# Side-chain preferences of an antibody Fv modelled against a phage T4 protein

The target was the uncharacterized 12.4 kDa protein from the nrdA-td intergenic region of Enterobacteria phage T4. Its site consisted mainly of loops bearing aromatic, polar and charged side chains, together with a short stretch of helix.

Target sequence: MTNYSSVGRLCRVVNKYKSDFDVNIHRGTFWGNYVGKDAGSREAAIELFKKDFIRRIKSGEITKAHLEPLRGMRLGCTCKPKPCHGDIIAHIVNRLFKDDFQVEDLCN

Starting Fv: VH: QVQLQQSGPRLVRPSQTLSLTCAISGDSITNHNYSWSWIRQSPSRGLEWLGRTQYYPEFKNDYAVSVKSRITVNPDTSRNQFTLQLNSVTPEDTALYYCARLDEKETAFDIWGQGTLVTVSS VL: QSALTQPASVSGSPGQSITISCTGTSSVLVDQTTLSWYQQHPDKAPKVLLYELSRRASGVSSRFSGSKSGNTASLTISGLQAEDQADYHCSSVLEKYIRVFGGGTKLTVL

The predicted pose of the binder on its target:
């Protein structure tokens, strides 16, 4: 049993079959990539997710209260070492909780 | 050791409200890693997922379309339990009712209550 | 009709291997990350056997294995034993958080 401390560490994506992880980000969870389901490539699916994720944050559908529990956490996917939508989540979490970063600073 | 203990009446009359309680021990209903479901079983329909509650960052509920108009799942943090309320029952709601914990990391119902057979009859 | 279709019954003899199928409709995707299997003996609550298609829950014998082909998952029980006689249910996600179960399969060991 592992209890990974999040203090002082970055949110990041791991392959859940090759490493311990903290949070499942697959479909069936809050963090699933539902907008990218029928995209023609991995890159297109991730781009659709990014646009939708940023839109949801700016609209207040996803709040800092949703995102704060992910600080320092290992997001589990089956994709790594390939890129996945979890990379977008991790990047935004790591940026959003810096002292001078604002939601309005997110770029599409 | 996480356990789910069910309680509630076994006989409900048609048109009344079925109400069942699931008490959680060994874990908190506010644990983000889990969600808490009601599932029922009958000979004609097998296992039927009814609905759930999950705390993240506040309680959110989701219900099966088949019962959405009649169901409420009520979490209670002070008692560490959640209830099923199913309104306007008919004999077709007669079933064995389970509460179950879904492990959100593994996407599996890993802990089940003991089951409560509820008969809807006049 | 469940969104996950299972045969009503399957039978086998001790020592044999049997397979129970679980097929999704177009609205239910059978994939590696969401498909789970449950064993239920008479008068007992279901018990998780496999999660994420093929991963065994703690304490589950390696005689139980899972696989898929297209939108059909398969539970295979090798070296069939009398205590394997039970009902078997598959489960997956219909959409987001909405769960569904297959209709269940009664396994008889003859």
């Amino acid at each position: 049993m592992t209890n990974y401390s999040s203090v002082g560490r970055l949110c990041r994506v791991v392959n859940k079959y090759k490493s311990d992880f903290d949070v499942n980000i697959h479909r069936g969870t809050f963090w699933g990539n539902y907008v990218g389901k029928d995209a023609g490539s991995r890159e297109a699916a991730i781009e659709l997710f990014k646009k939708d994720f940023i839109r949801r944050i700016k609209s207040g559908e996803i709040t800092k209260a949703h995102l704060e529990p992910l600080r320092g956490m290992r997001l589990g996917c089956t994709c790594k070492p390939k890129p996945c939508h979890g990379d977008i989540i991790a990047h935004i979490v790591n940026r959003l909780f810096k002292d001078d970063f604002q939601v309005e600073d997110l770029c599409n | 050791q996480v356990q789910l203990q069910q309680s509630g009446p076994r006989l409900v009359r048609p048109s009344q409200t079925l109400s069942l309680t699931c008490a959680i021990s060994g874990d908190s209903i506010t644990n983000h890693n889990y969600s808490w479901s009601w599932i029922r079983q009958s000979p004609s329909r097998g296992l039927e997922w009814l609905g759930r509650t999950q705390y993240y960052p506040e309680f959110k509920n989701d219900y099966a379309v088949s019962v959405k108009s009649r169901i409420t799942v009520n979490p209670d943090t002070s008692r560490n339990q959640f209830t099923l309320q199913l309104n306007s029952v008919t004999p077709e709601d007669t079933a064995l009712y389970y509460c179950a914990r879904l492990d959100e990391k593994e996407t599996a119902f890993d802990i089940w209550g003991q089951g409560t057979l509820v008969t809807v009859s006049s | 009709q469940s969104a996950l279709t299972q045969p009503a019954s399957v039978s086998g003899s001790p020592g044999q291997s049997i397979t129970i199928s679980c097929t999704g409709t177009s609205s239910v995707l059978v994939d590696q990350t969401t498909l789970s299997w449950y064993q239920q003996h008479p008068d007992k609550a279901p018990k998780v056997l496999l999660y994420e298609l093929s991963r065994r829950a703690s304490g589950v014998s390696s005689r139980f294995s899972g696989s898929k082909s297209g939108n059909t998952a398969s539970l295979t029980i090798s070296g069939l034993q009398a205590e394997d006689q039970a009902d078997y249910h598959c489960s997956s996600v219909l959409e987001k958080y909405i769960r569904v179960f297959g209709g269940g399969t009664k396994l008889t060991v003859l």

Every structure and outcome described here was computed, and none was measured. Numbering is sequential along each chain, and residues not labelled heavy or light belong to the target.

In the starting model, the first working design, heavy CDR-H2 lay against the helix around His66, and heavy CDR-H3 met Phe21, Asp22 and Asn24. The light chain covered Lys16, Tyr17, Tyr34 and the stretch from His26 to Phe30.

## 1. Light position 32

Aspartate in place of light Gln32 was predicted to be harmless. Glutamine had packed against Tyr17 and hydrogen-bonded to it, whereas the shorter aspartate only grazed it, suggesting that this contact was dispensable. The swap was not kept.

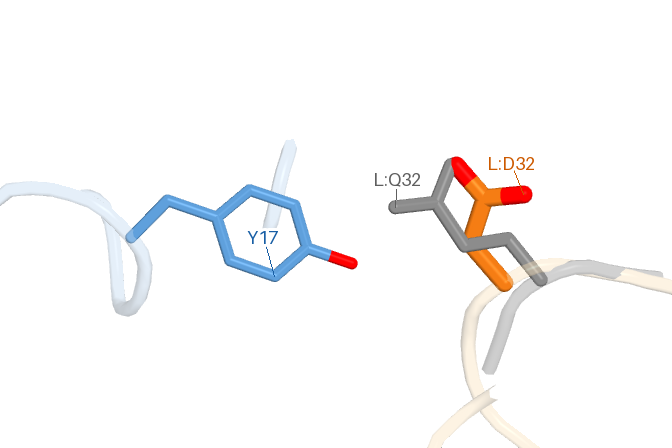
Aspartate (orange) in place of light Gln32 (gray), with target Tyr17 (blue). These views use one predicted model apiece and draw its polar contacts as dashes; the text counts only contacts that most of the models share.

## 2. Heavy 56 and light 93

Serine in place of heavy Tyr56, with leucine in place of light Val93, made no clear difference and was not retained. Serine gave up the ring's packing against Trp31, His66 and Pro69, while leucine reached Arg27 as well as Gly28. The loss and gain may have offset each other.

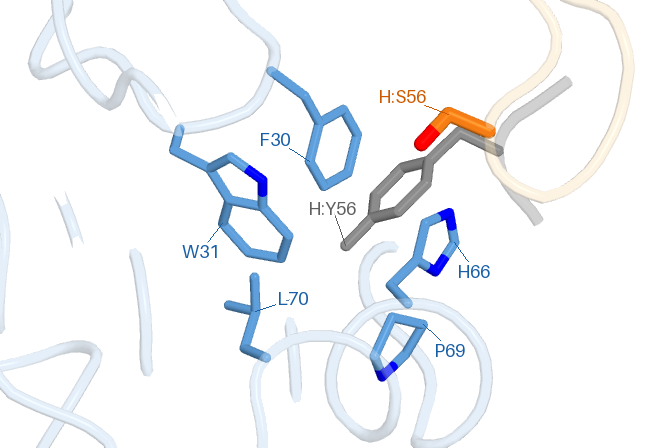
Serine in place of heavy Tyr56, with target Trp31, His66 and Pro69.

## 3. Heavy 105, light 33 and 97

Glutamine in place of heavy Lys105, lysine in place of light Thr33 and arginine in place of light Tyr97 were together disfavored by the calculation. Glutamine lost the hydrogen bond to the Phe21 backbone, lysine added contact with Thr78, and arginine exchanged packing against Phe30 for a bond to the Gly28 backbone. Lost aromatic packing, or added positive charge near Arg27, may have been responsible.

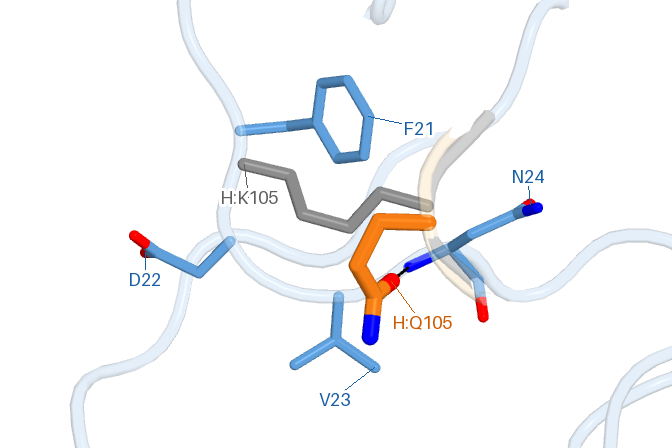
Glutamine in place of heavy Lys105, with target Phe21 through Asn24.

## 4. Heavy position 32

Tryptophan in place of heavy His32 was computed to be neutral. The large indole reached His66 and Pro69, where histidine had no stable contact, but heavy Tyr56 left Trp31 and Pro69 for Phe30. The two rings may have competed for the helix, and histidine stayed.

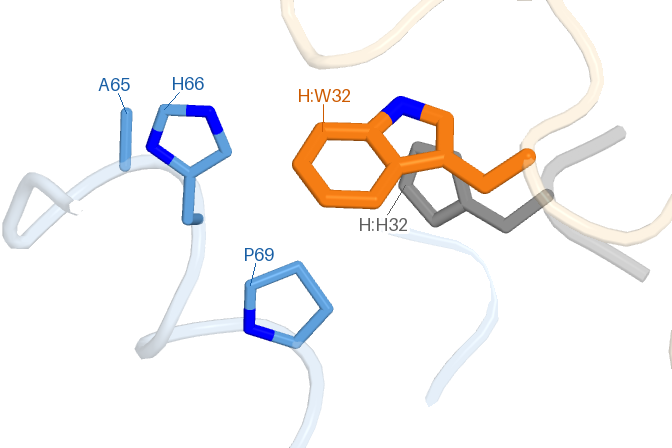
Tryptophan in place of heavy His32, with target Ala65, His66 and Pro69.

## 5. Heavy 57, light 32 and 33

Alanine in place of heavy Pro57, aspartate in place of light Gln32 and glycine in place of light Thr33 left the prediction about level. Alanine preserved proline's contacts with Ala65 and His66, aspartate bonded to Tyr17 through its backbone, and glycine gave up threonine's packing against His26. The working design was unchanged.

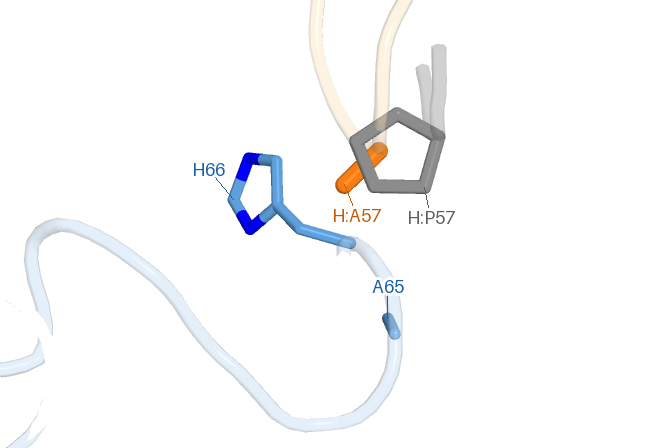
Alanine in place of heavy Pro57, with target Ala65 and His66.

## 6. Light positions 33 and 95

Glycine in place of light Thr33, paired with lysine in place of light Glu95, was predicted to be harmful. Glycine only brushed the target, and light Glu52 and light Arg55 lost interactions with Tyr17. Neither residue at light 95 made a lasting contact, so any effect of that charge reversal was presumably indirect.

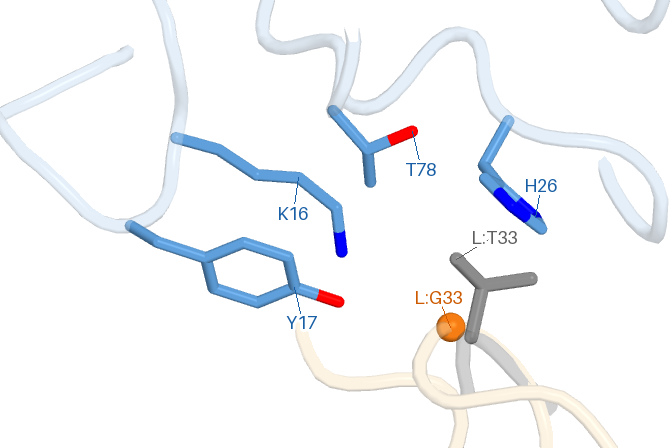
Glycine in place of light Thr33, with target Lys16, Tyr17 and His26.

## 7. Heavy 57, light 28 and 33

Alanine in place of heavy Pro57, aspartate in place of light Val28 and glycine in place of light Thr33 were favored by the calculation, and all entered the working design. Alanine kept the helix contacts. Aspartate bonded through its backbone to Arg27, where valine had made no stable contact, and glycine traded packing against His26 for a backbone bond to Tyr17. Comparison with variant 5 pointed to the aspartate, whose charge may suit this basic region, although it was never tested alone.

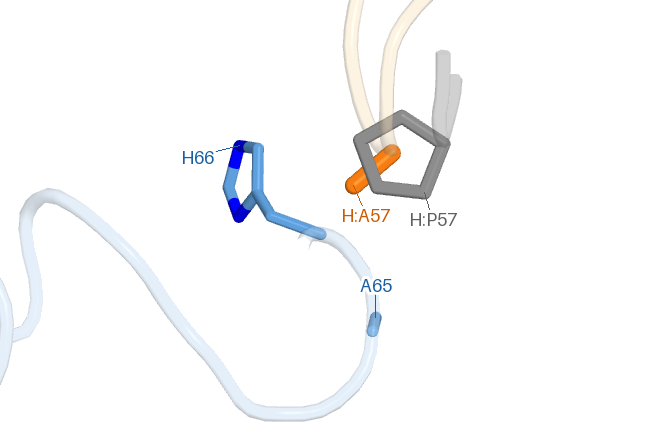
Alanine in place of heavy Pro57, beside target Ala65 and His66.

## 8. Heavy 32 and light 32

Arginine in place of heavy His32, with aspartate in place of light Gln32, was predicted to be harmless but was not adopted. The long arginine rested against Pro69, which histidine had only skimmed, and aspartate maintained the packing against Tyr17. Heavy Tyr56, however, stopped packing against His66.

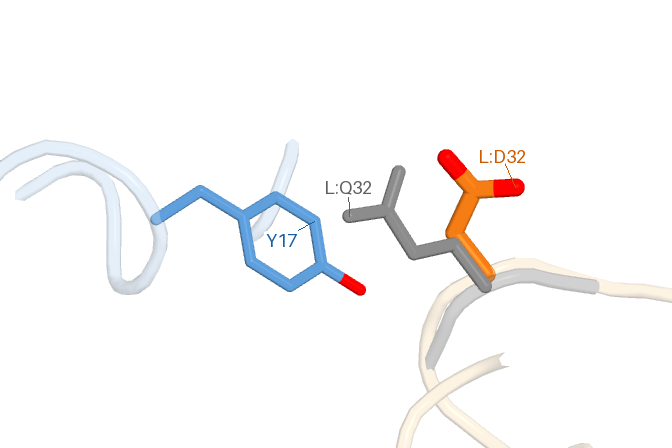
Aspartate in place of light Gln32, with target Tyr17.

## 9. Heavy 106 and light 32

With lysine in place of heavy Glu106 and aspartate in place of light Gln32, the prediction scarcely moved, and the working design stood. Heavy 106 had no lasting contact with either charge. Aspartate loosened the contact with Tyr17 and heavy Thr107 lost its bond to Asn24, apparently at little cost.

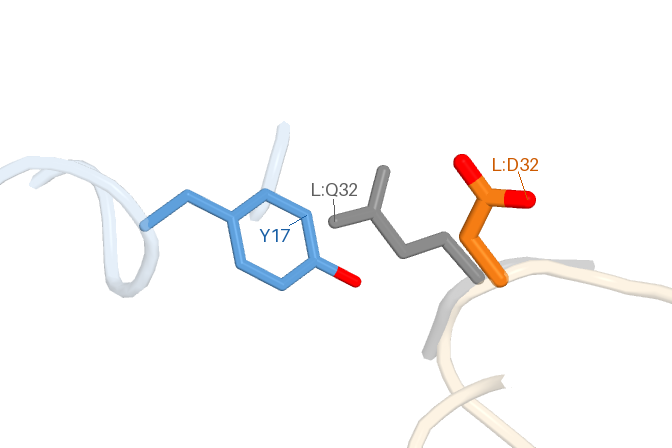
Aspartate in place of light Gln32, shown with target Tyr17.

## 10. Heavy 107 and light 55

Histidine in place of heavy Thr107 and tyrosine in place of light Arg55 were jointly neutral in the calculation and were set aside. Histidine replaced threonine's bond to Asn24 with one to the Arg27 backbone and lay against Gly28 and Thr29. Tyrosine packed against Tyr17, which arginine had only grazed. Hydrogen bonds lost by heavy Glu104 and light Arg99 may have cancelled these gains.

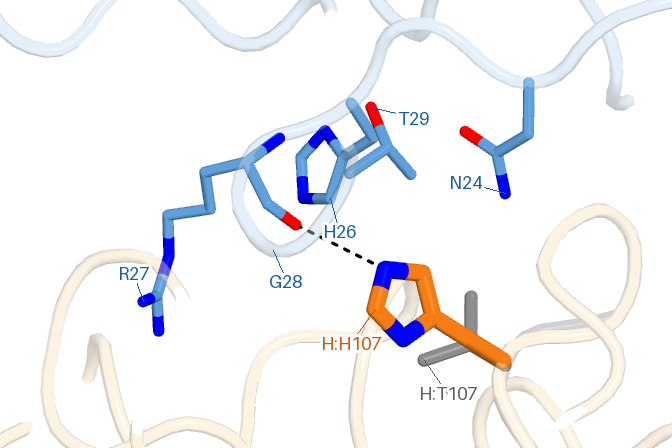
Histidine in place of heavy Thr107, with target Asn24, Arg27, Gly28 and Thr29.

## 11. Heavy 104, light 31 and 55

Threonine in place of heavy Glu104, asparagine in place of light Asp31 and leucine in place of light Arg55 were strongly disfavored by the calculation. Threonine kept the backbone bond to Asn24, asparagine lost the bond to His26, and leucine made no stable contact. These modest changes hardly explained so large a drop. Removing two negative charges may have weakened the predicted attraction to the target's basic residues.

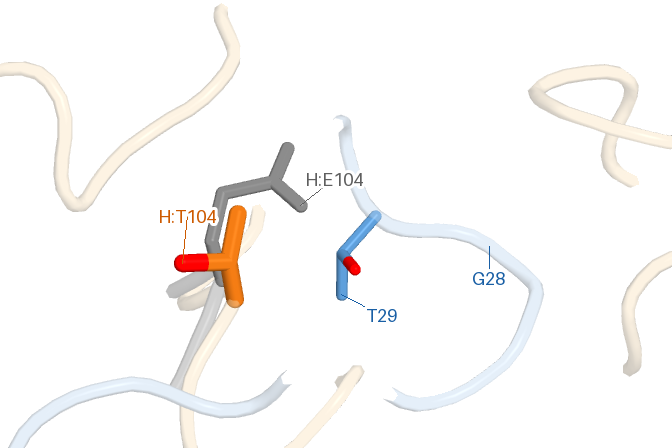
Threonine in place of heavy Glu104, with target Gly28 and Thr29.

## 12. Light positions 33 and 55

Leucine in place of light Gly33, with methionine in place of light Arg55, was predicted to be harmless, and neither was kept. Leucine exchanged glycine's backbone bond to Tyr17 for packing against His26 and Thr78, while methionine found no regular partner. Light Asp31 lost its bond to His26 here too, so that loss alone probably did not explain variant 11.

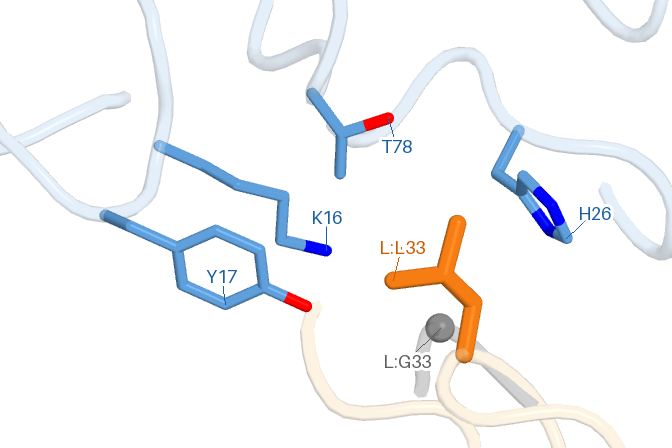
Leucine in place of light Gly33, with target Tyr17, His26 and Thr78.

## 13. Light positions 28 and 32

Glutamate in place of light Asp28 and leucine in place of light Gln32 formed a pair predicted to be harmful. Glutamate preserved the charge and the backbone bond to Arg27, but leucine lost glutamine's contact with Tyr17. Since loosening that contact had been tolerated earlier, backbone bonds lost by heavy Glu104 and light Val93 may have contributed.

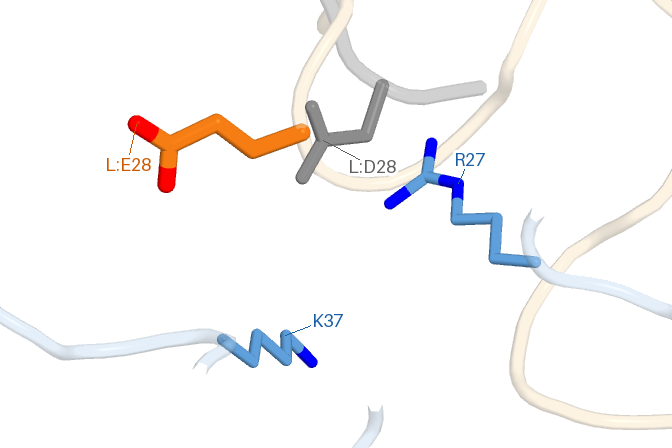
Glutamate in place of light Asp28, with target Arg27 and Lys37.

## 14. Heavy position 56

Isoleucine in place of heavy Tyr56 was predicted to be helpful and joined the working design. It retained the packing against Phe30 and His66 and the backbone bond to His66, while giving up Trp31. No new contact explained the gain. A compact hydrophobic side chain may have fitted more easily than tyrosine while supplying packing that serine could not.

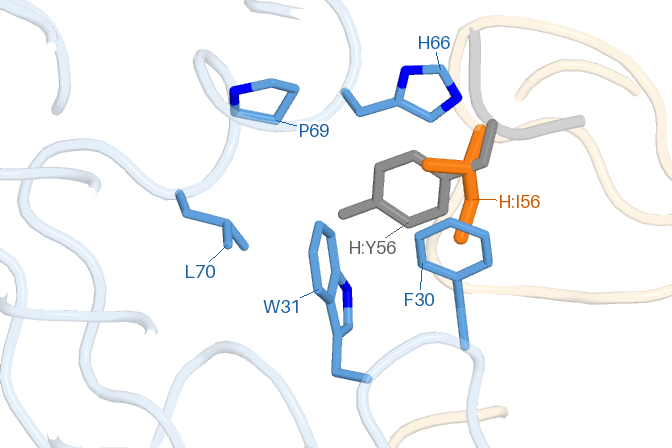
Isoleucine in place of heavy Tyr56, with target Phe30, Trp31 and His66.

## 15. Heavy positions 32 and 107

Arginine in place of heavy His32, with leucine in place of heavy Thr107, was favored by the calculation, and both were carried forward. Arginine lay against Pro69, as histidine by then did. Leucine gave up the bond to Asn24 and covered Gly28 and Thr29, a surface plausibly suited to nonpolar packing. The neutral result with arginine in variant 8 hinted that leucine mattered more, but neither swap was isolated.

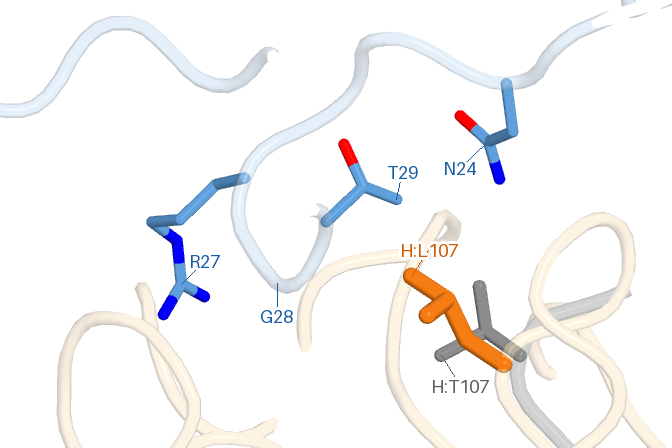
Leucine in place of heavy Thr107, with target Asn24, Gly28 and Thr29.

## 16. Heavy 54, light 94 and 96

Tryptophan in place of heavy Gln54, with tyrosines in place of light Leu94 and light Lys96, was predicted to be very harmful. Tryptophan gained packing against Thr29 and Phe30, light Tyr94 made no stable contact, and light Tyr96 met Tyr34 as lysine had. Meanwhile heavy Glu104, heavy Leu107 and light Tyr97 lost contacts, suggesting that the added bulk disturbed the fit.

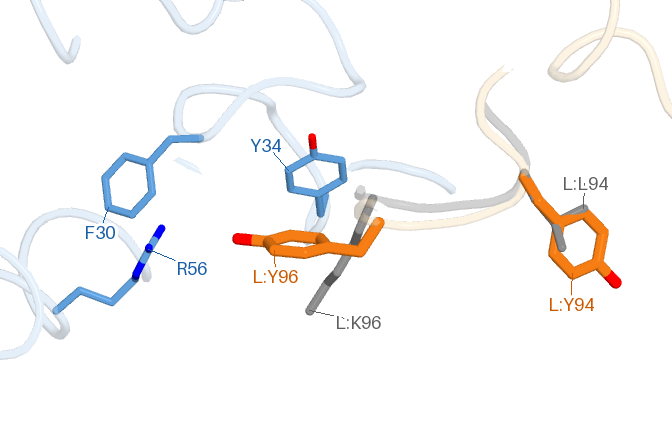
Tyrosines in place of light Lys96 and light Leu94, with target Phe30, Tyr34 and Arg56.

## The best design and the target's preferences

Variant 15, which also carried the swaps of variants 7 and 14, was the best overall and was strongly favored over the start by the calculation.

Final Fv: VH: QVQLQQSGPRLVRPSQTLSLTCAISGDSITNRNYSWSWIRQSPSRGLEWLGRTQYIAEFKNDYAVSVKSRITVNPDTSRNQFTLQLNSVTPEDTALYYCARLDEKELAFDIWGQGTLVTVSS VL: QSALTQPASVSGSPGQSITISCTGTSSDLVDQGTLSWYQQHPDKAPKVLLYELSRRASGVSSRFSGSKSGNTASLTISGLQAEDQADYHCSSVLEKYIRVFGGGTKLTVL

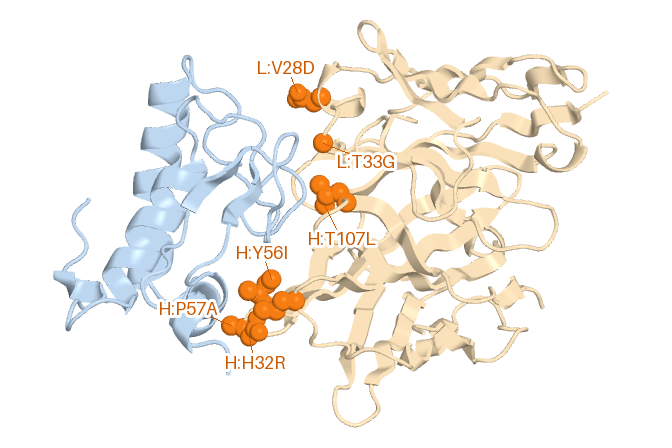
The final complex, with the target pale blue, the binder pale orange and side chains differing from the start as orange spheres.

In this confidently modelled interface, heavy Glu104 and heavy Lys105 held Asn24 through their backbones, light Tyr97 covered Thr29, Phe30 and Tyr34, and light Arg99 bonded to the Gly28 backbone. Acidic side chains met complementary partners: light Asp28 formed a salt bridge with Lys37, light Glu52 formed one with Lys16, and light Asp31 hydrogen-bonded to His26.

The predictions favored keeping these contacts and using medium-sized aliphatic side chains at heavy 56, against Phe30 and His66, and probably at heavy 107, against Gly28 and Thr29. They accommodated small residues at heavy 57 and light 33, and varied side chains at heavy 32 and light 55. They disfavored combinations that removed acidic residues from the light loops, put positive charges at light 33 and 97, or crowded aromatic rings into heavy 54 and light CDR-L3, although no single swap in those combinations could be assigned the blame.